# Designing an antibody Fv against an HTH bat-type domain protein

The target is an HTH bat-type domain-containing protein from Nitrososphaerota, possibly one domain of it: MVTEKDESTLLLTFLHNMGYVDEERAVEVGELSAALDLDTERVEEILRRLESDGYVARTRQRGGMVSFYLTGKGVIRVCSIYT

Starting Fv, with heavy and light chains each numbered sequentially: VH: QVQLQESGGGLVQPRGSLKLSCAASGFTFSSSLMNWVRQAPGKGLEWVARINAASQGYATYYADSVRDRFTISRDDSQSMLYLQMNNLKTEDTGIYYCVRTVSVYDSNYWGQGTTLTVSS VL: DIQLTQSPSSLAVSAGEKVTMNCKSSQNPPFEILLSMLLAWYRQKPGQSPKLLIYWASTRASGVPDRFTGSGSGTDFTLTISSVQAEDLAVYYCKQTLFGTTFGGGTKLEIK

This is the structural model for those sequences.
């Protein structure tokens, strides 16, 4: 049952729906910020918390830019919200 | 504490130009995505343009109705947002709002608006 | 770009009556859940800037009276005012922010 309406759920759902679910399919923080019209600092704060909880992971791609994707735990979390 | 104040509106003839300004305070302007939204007299709200933060290369986006005529820009050192409007048309008449969105829970922060009138 | 179509464009009711207005999105699957998370309703009283009423399709913003109810999911969303009061004279807009900001055309509410 979905009982939490917060930006963490929004980010997790966006990452899942866009297919950012492994190191080869990851998204830069700026692209997340632009797609959701949220401040970049806010997005970074939420991603750090999600990473700390094991729901997302970071990777470095092309020129060292940091990107994020859902871990297996993150995918399970999103699926549990919407079943 | 977030404050947005638009200025620079006025009366302009068709094909004229005008530059709007928005002074921002009470938040970290340099990391915010900033928007212009307009409202024609007696009409609905229309999004006009957005400029992204420095971390996204200040990427800009425009509604089709203003593309190639309007230019959004910002000065992070002065916490200022701008809209340069060229080749103005009568349908550009309206109130122009400076808008910041922080999160889905918070109210979007809107200025009080500045009025542009494009008339012969 | 996502389009939001509001209906009706205007309506007039007596104080105490129930009002329902609709917002329909052009967004196709699979983004219906995200759209619901990013769907908001605003009230713009005469001469004022718009104010947030509802976010996340159905959650009232702080200070918004219980008579305002947001509902819907997928592509179809509804704002209901259960018992209209005189101060509810306004134009109501839906808004979404997925891949850019879009407003509906508005519903003007008049009180007879």
């Amino acid at each position: 049952m979905v009982t939490e309406k917060d930006e963490s759920t929004l980010l997790l759902t966006f990452l899942h729906n866009m297919g950012y679910v492994d190191e080869e399919r990851a998204v830069e923080v700026g692209e997340l910020s632009a797609a959701l019209d949220l401040d970049t600092e806010r997005v970074e704060e939420i991603l750090r918390r999600l990473e700390s909880d094991g729901y997302v992971a970071r990777t470095r791609q092309r020129g060292g830019m940091v990107s994020f994707y859902l871990t297996g735990k993150g995918v399970i979390r999103v699926c549990s919200i919407y079943t | 504490q977030v404050q947005l104040q638009e200025s620079g509106g006025g009366l302009v003839q068709p094909r004229g130009s005008l530059k709007l300004s928005c002074a921002a305070s009470g938040f970290t302007f340099s990391s915010s995505l900033m928007n212009w939204v307009r409202q024609a007299p007696g009409k609905g709200l229309e999004w006009v343009a957005r400029i992204n933060a420095a971390s996204q290369g200040y990427a800009t986006y425009y509604a089709d109705s203003v593309r190639d005529r309007f230019t959004i820009s910002r000065d992070d050192s002065q916490s200022m947002l701008y809209l340069q409007m060229n080749n103005l048309k009568t349908e550009d008449t309206g109130i122009y709002y400076c808008v910041r969105t922080v999160s889905v829970y918070d109210s979007n922060y809107w200025g009080q608006g500045t009025t542009l009138t494009v008339s012969s | 770009d996502i389009q939001l179509t509001q209906s009706p464009s205007s309506l007039a009711v007596s104080a105490g009556e129930k009002v329902t207005m609709n917002c329909k999105s052009s967004q196709n699957p699979p983004f219906e859940i995200l759209l619901s998370m990013l769907l908001a309703w605003y009230r713009q009283k005469p001469g004022q800037s718009p104010k947030l009423l509802i976010y996340w399709a159905s959650t009232r913003a702080s200070g918004v009276p219980d008579r305002f109810t947001g509902s819907g999911s997928g592509t179809d969303f509804t704002l209901t005012i259960s018992s209209v009061q005189a101060e509810d004279l306004a134009v109501y807009y839906c808004k979404q922010t997925l891949f850019g900001t879009t407003f509906g055309g508005g519903t003007k509410l008049e009180i007879k």

Every structure and every change in binding described here comes from computation, not from measurement.

## The heavy chain and the target's acidic residues

The first mutant combines heavy S31R and heavy Y105R. S31, in CDR-H1, rests against target E41. Y105, in CDR-H3, lies along target K5, D6 and E7 and hydrogen bonds to the backbone of the latter two. The pair is predicted to be neutral, so the starting design remains the template, the best design so far and the one on which the next mutant is built. R31 forms a salt bridge with E41, while R105 only grazes E7. Gain and loss may cancel, or neither may matter much at this interface.

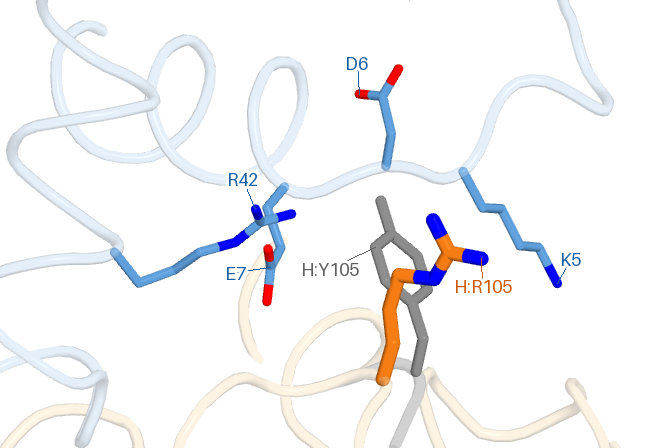
Heavy Y105R beside target K5, D6, E7 and R42, with the old side chain gray, the new one orange and target residues blue. In every panel, a dashed line is a polar contact in that particular model; the text follows the consensus of the predictions, so the two can differ.

Next come heavy L33Y and light L34I. Heavy L33 sits loosely beside target S33, A34 and D37 through D39, and light L34 leans on the helical residues T13, F14 and N17. These swaps are expected to hurt, and both are dropped. The mutant has no reliable pose from which to read contacts. A rigid tyrosine ring may crowd the target loop, or isoleucine's branch near the backbone may fit the helix poorly.

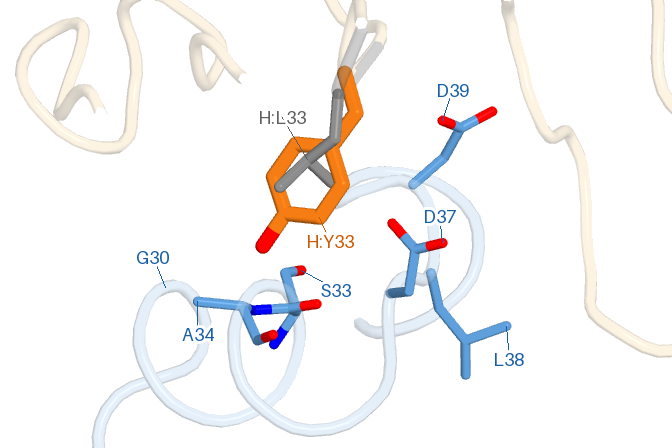
Heavy L33Y with target G30, S33, A34, D37, L38 and D39.

Heavy R100K and heavy Y105F both fall in CDR-H3, where R100 makes a salt bridge with target D39 and Y105 covers K5 through E7. Predicted affinity is about the same, and the template stays. K100 preserves the bridge, suggesting that either positive side chain can serve. F105 still contacts D6 and E7, but without hydrogen bonds. Heavy V104 also loses its backbone bond to E7. Possibly compensating, heavy S103 bonds to E7, heavy T101 bonds to D37, and heavy L33 settles against target S33.

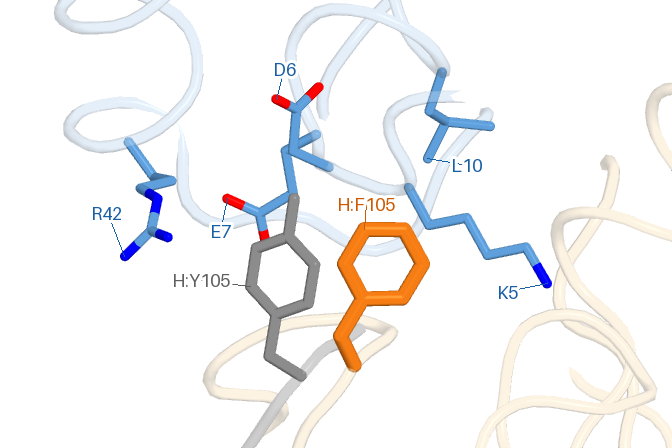
Heavy Y105F with target K5, D6, E7, L10 and R42.

Heavy L33R replaces the leucine that skirts the D37 loop, while heavy R50I removes a CDR-H2 arginine that hydrogen bonds to the backbone of target A34. Together they are predicted to be neutral, and neither is kept. R33 forms a salt bridge with D37 and hydrogen bonds to target S33 and, through its backbone, to D39. I50 hardly reaches D37, and light T101 loses its bond to that residue. Moving the arginine seems to trade one set of polar contacts for another.

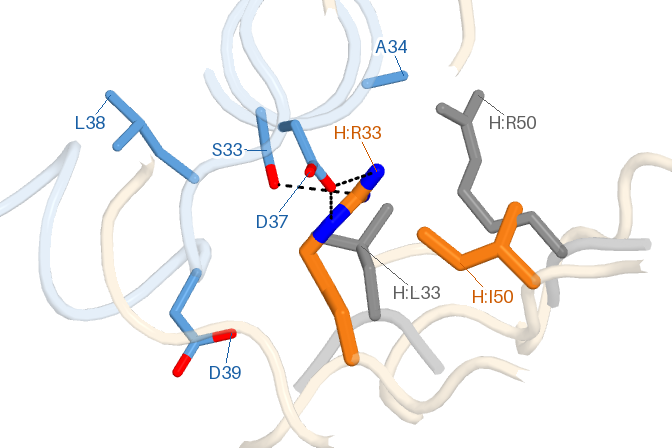
Heavy L33R and heavy R50I with target S33, A34, D37, L38 and D39.

## CDR-L1, CDR-L3 and the surrounding heavy loops

Heavy S32T adds a methyl group to a serine in faint contact with target D39. Its partner, light F31A, removes a ring that lies against target M18. The modelled interaction gets weaker, and the template is unchanged. The complex cannot be placed with confidence, so the cause is uncertain. Alanine may leave M18 uncovered, threonine may be too bulky beside D39, or both.

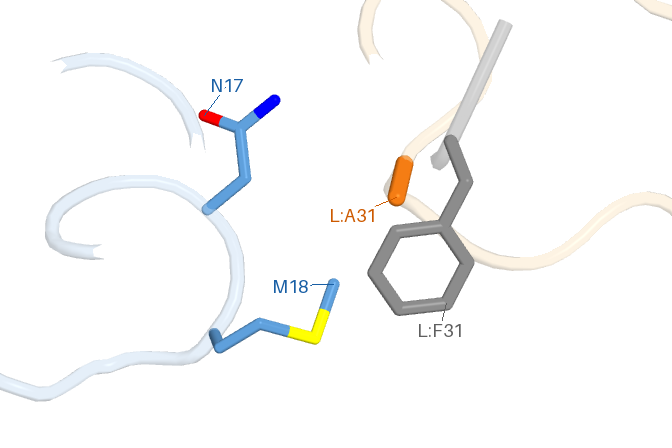
Light F31A with target N17 and M18.

The next mutant carries heavy S103G and light T97D. S103 brushes target E7, L38 and R42, and T97, in CDR-L3, sits against target D37. Predicted affinity is much lower, so both swaps are discarded. No trustworthy pose emerges. Charge repulsion is a plausible cause, since the new aspartate would face another carboxylate at D37. Glycine could also loosen CDR-H3, and this mutant cannot separate the two effects.

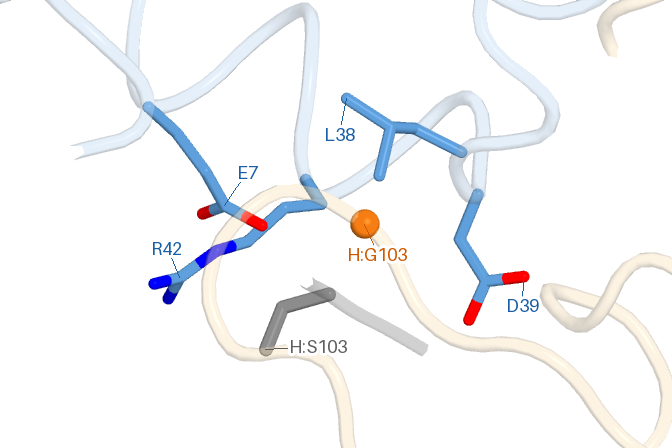
Heavy S103G, with the mutant laid onto the earlier design's pose, beside target E7, L38, D39 and R42.

Light P30N and light F31I alter neighbors in CDR-L1. P30 just reaches target N17, and F31 covers M18. No real change in affinity is expected, and the template stands. N30 stays marginal to N17, I31 makes only slight contact with M18, and light L34 comes away from N17. Across the interface, heavy S32 and T101 gain hydrogen bonds to D39 and D37, respectively. An aromatic ring at light 31 therefore seems dispensable, at least in this combination.

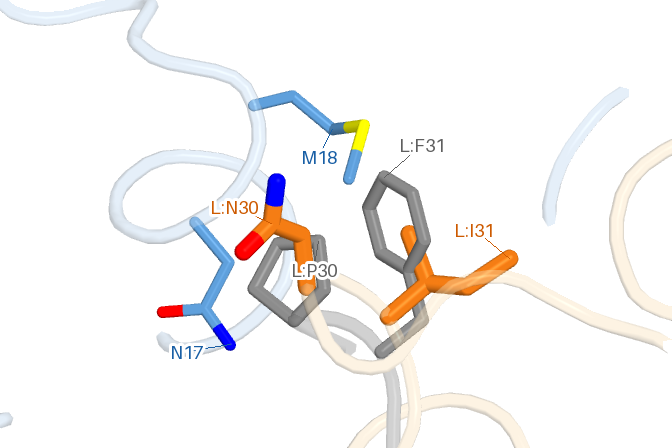
Light F31I and light P30N with target N17 and M18.

Light I33L reshapes a side chain that meets target Y82, and light L98D replaces a leucine resting on target F14. This combination is predicted to be strongly deleterious and is not carried forward. The model cannot settle on a binding arrangement. L98D is the likelier culprit, because burying a carboxylate against phenylalanine strips away its water without supplying a polar partner. The milder I33L is never tested alone, however, and may contribute.

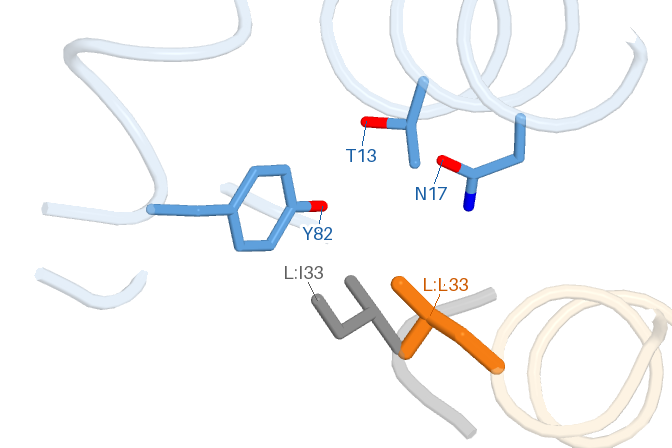
Light I33L with target T13, N17 and Y82.

Light P30Q and light T97S revisit the proline at the edge of target N17 and the threonine against D37. The modelled interaction gets stronger, and this mutant becomes the template. Q30 has no persistent target contact, S97 remains against D37, and light L34 no longer leans on N17. These contacts do not explain the gain. Replacing proline might let CDR-L1 relax, but neither swap can be credited on its own.

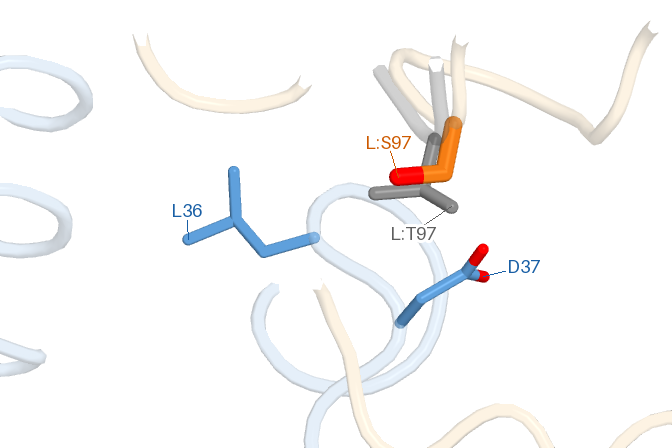
Light T97S with target L36 and D37.

## CDR-H1, CDR-H2 and the helical surfaces

On this template, heavy S31N and heavy Y105L are tried together. S31 now only skims target D39, T40 and E41, while Y105 lies along K5 through E7 and bonds to the D6 backbone. The swaps are expected neither to help nor to hurt, and are set aside. N31 rests against E41, and L105 keeps contact with D6 and E7 without the hydrogen bond. Nearby, heavy S103 bonds to E7 and heavy V104 reaches L10. Small adjustments in CDR-H3 again seem able to cover for the tyrosine.

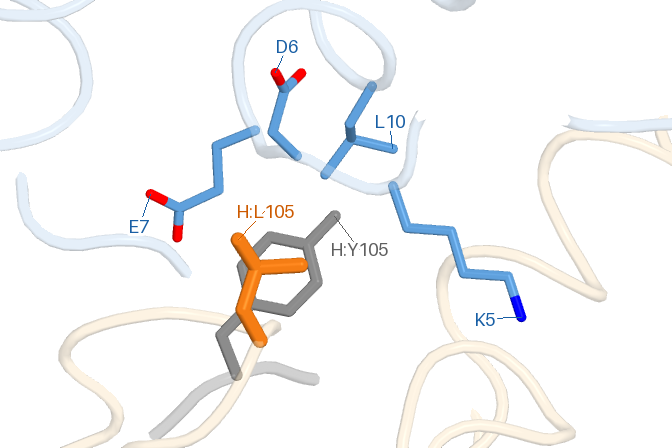
Heavy Y105L with target K5, D6, E7 and L10.

Heavy S32A removes a hydroxyl that, in the current template, hydrogen bonds to target D39. Heavy N52L replaces an asparagine that scarcely contacts target A34. The pair is expected to enhance affinity, and both swaps enter the template. A32 retains only a faint contact with D39, but L52 now lies against target G30. Heavy Q56 adds close contacts with V29 and T40, and heavy R50 with D37. Glycine leaves an open patch on a helix that leucine can cover, so a closer CDR-H2 fit may outweigh the lost hydrogen bond. Alanine's own contribution is unresolved.

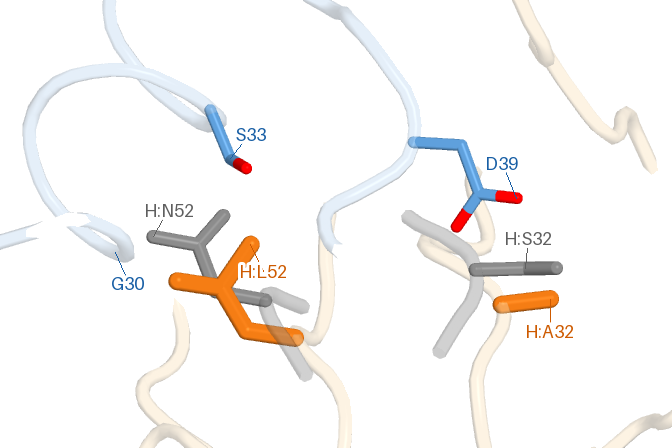
Heavy N52L and heavy S32A, with the old binder laid onto the new pose, beside target G30, S33 and D39.

Heavy A53P changes a residue at the fringe of target T40, and light S36G changes one with no consistent target contact. Predicted affinity is higher, making this the new template. P53 is still only marginally in touch with T40, and G36 has no stable partner, so the contacts offer no explanation. The effect could be conformational: proline restricts the backbone, whereas glycine permits turns that other residues resist.

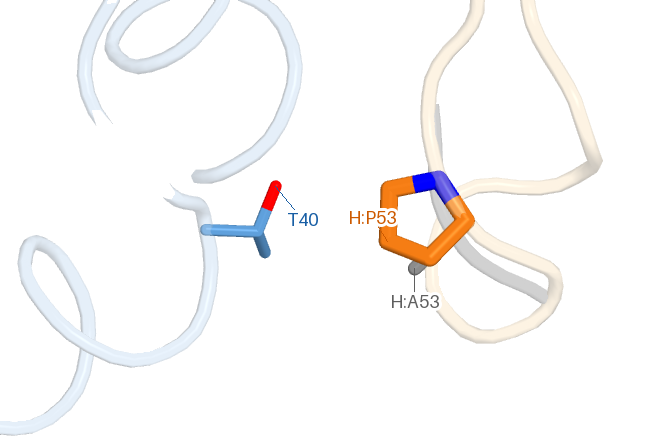
Heavy A53P with target T40.

## The CDR3 loops and their neighbors

Heavy T101S shortens a threonine that sits against target D37 and hydrogen bonds to it. Light S97T restores the original residue where serine now only grazes A35, L36 and D37. The result is predicted to be neutral, and the template is retained. Heavy S101 keeps both interactions with D37, while light T97 contacts D37 and bonds to the L36 backbone. Either small hydroxyl side chain seems acceptable at these positions, which cautions against crediting T97S for the earlier gain.

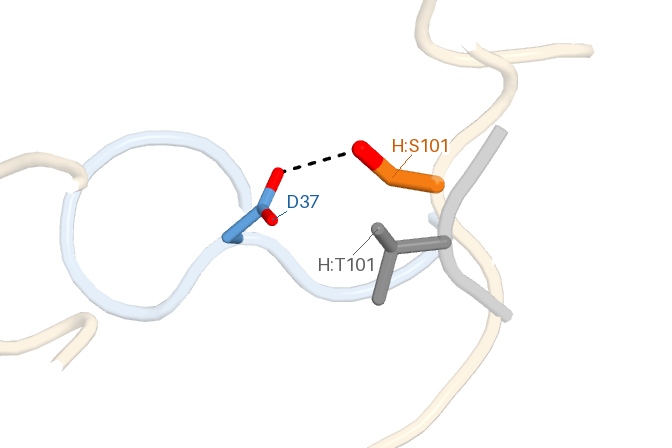
Heavy T101S with target D37.

Heavy Y105S is paired with light G100P. The tyrosine here lies against target D6 and E7 and bonds to the E7 backbone, and the glycine has slight contact with A34 and A35. These swaps are predicted to be beneficial, and both join the template. S105 only brushes E7, and P100 makes no lasting contact. Light W56 now rests against E7 and light F99 against A35. Several contacts disappear: heavy Q56 with V29, light L34 with N17, and the light T59 hydrogen bond to K5. Proline may steady CDR-L3 beside F99, and serine may leave room for W56, but the two contributions are not isolated.

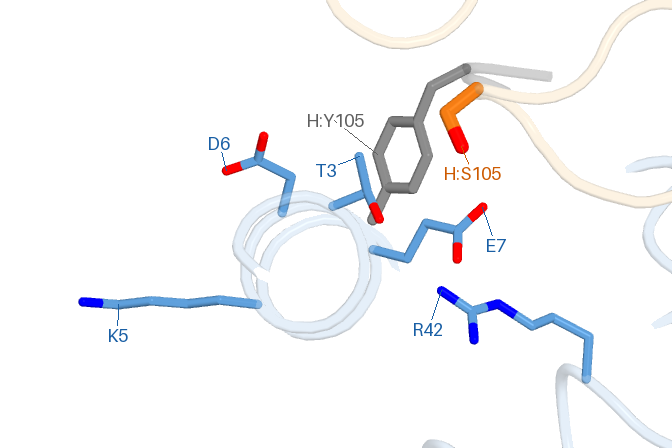
Heavy Y105S with target T3, K5, D6, E7 and R42.

Heavy D106N removes a negative charge, and light E32D shortens an acidic side chain. Neither original residue is in regular contact with the target. The modelled interaction is essentially unchanged, and the template stays. The replacements do not engage the target either, so these side chains probably lie too far away to matter much.

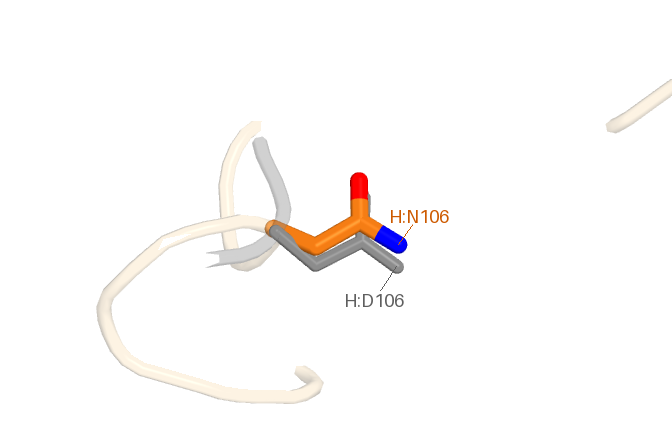
Heavy D106N, with no target residue close enough to be drawn.

## The interface as a whole

The best design carries heavy S32A, N52L, A53P and Y105S, together with light P30Q, S36G, T97S and G100P. Its predicted affinity is much higher than that of the starting Fv, and its interface is modelled with confidence.

Its sequence is: VH: QVQLQESGGGLVQPRGSLKLSCAASGFTFSSALMNWVRQAPGKGLEWVARILPASQGYATYYADSVRDRFTISRDDSQSMLYLQMNNLKTEDTGIYYCVRTVSVSDSNYWGQGTTLTVSS VL: DIQLTQSPSSLAVSAGEKVTMNCKSSQNPQFEILLGMLLAWYRQKPGQSPKLLIYWASTRASGVPDRFTGSGSGTDFTLTISSVQAEDLAVYYCKQSLFPTTFGGGTKLEIK

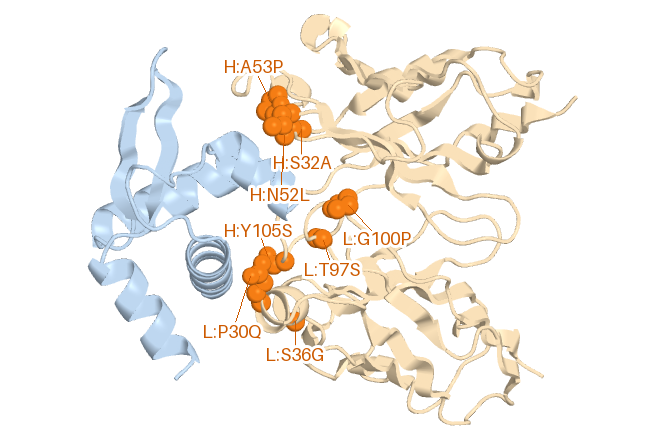
The whole final complex, with the target pale blue, the binder pale orange and side chains that differ from the start as orange spheres.

At the target's acidic loop, the predictions favor positive charges and hydrogen bond donors. Heavy R50 forms a salt bridge with D37, which also accepts hydrogen bonds from heavy N35 and T101. Heavy R100 pairs with D39, a role lysine can fill, and the backbones of heavy L33 and V102 bond to D39 too. Light 97 suits serine or threonine.

On the target's helices, the predictions favor nonpolar cover. Light L34, M37, L38 and L98 share the L10, T13 and F14 surface, while light F31 meets M18 and light I33 meets Y82. Light W56 lies over D6, E7 and L10, and heavy V104 holds E7. Heavy L52 and Q56 cover G30, and light F99 anchors A35 through close contact and a backbone hydrogen bond. Heavy 105 needs no aromatic ring, and proline or glycine swaps at loop edges are worth testing.

The clearest things to avoid are aspartates facing target D37 or F14, at light 97 and 98. Tyrosine at heavy 33, threonine at heavy 32, alanine at light 31 and isoleucine at light 34 also call for caution. Each was tried alongside another swap, so these warnings are inferences from the predicted behavior of pairs.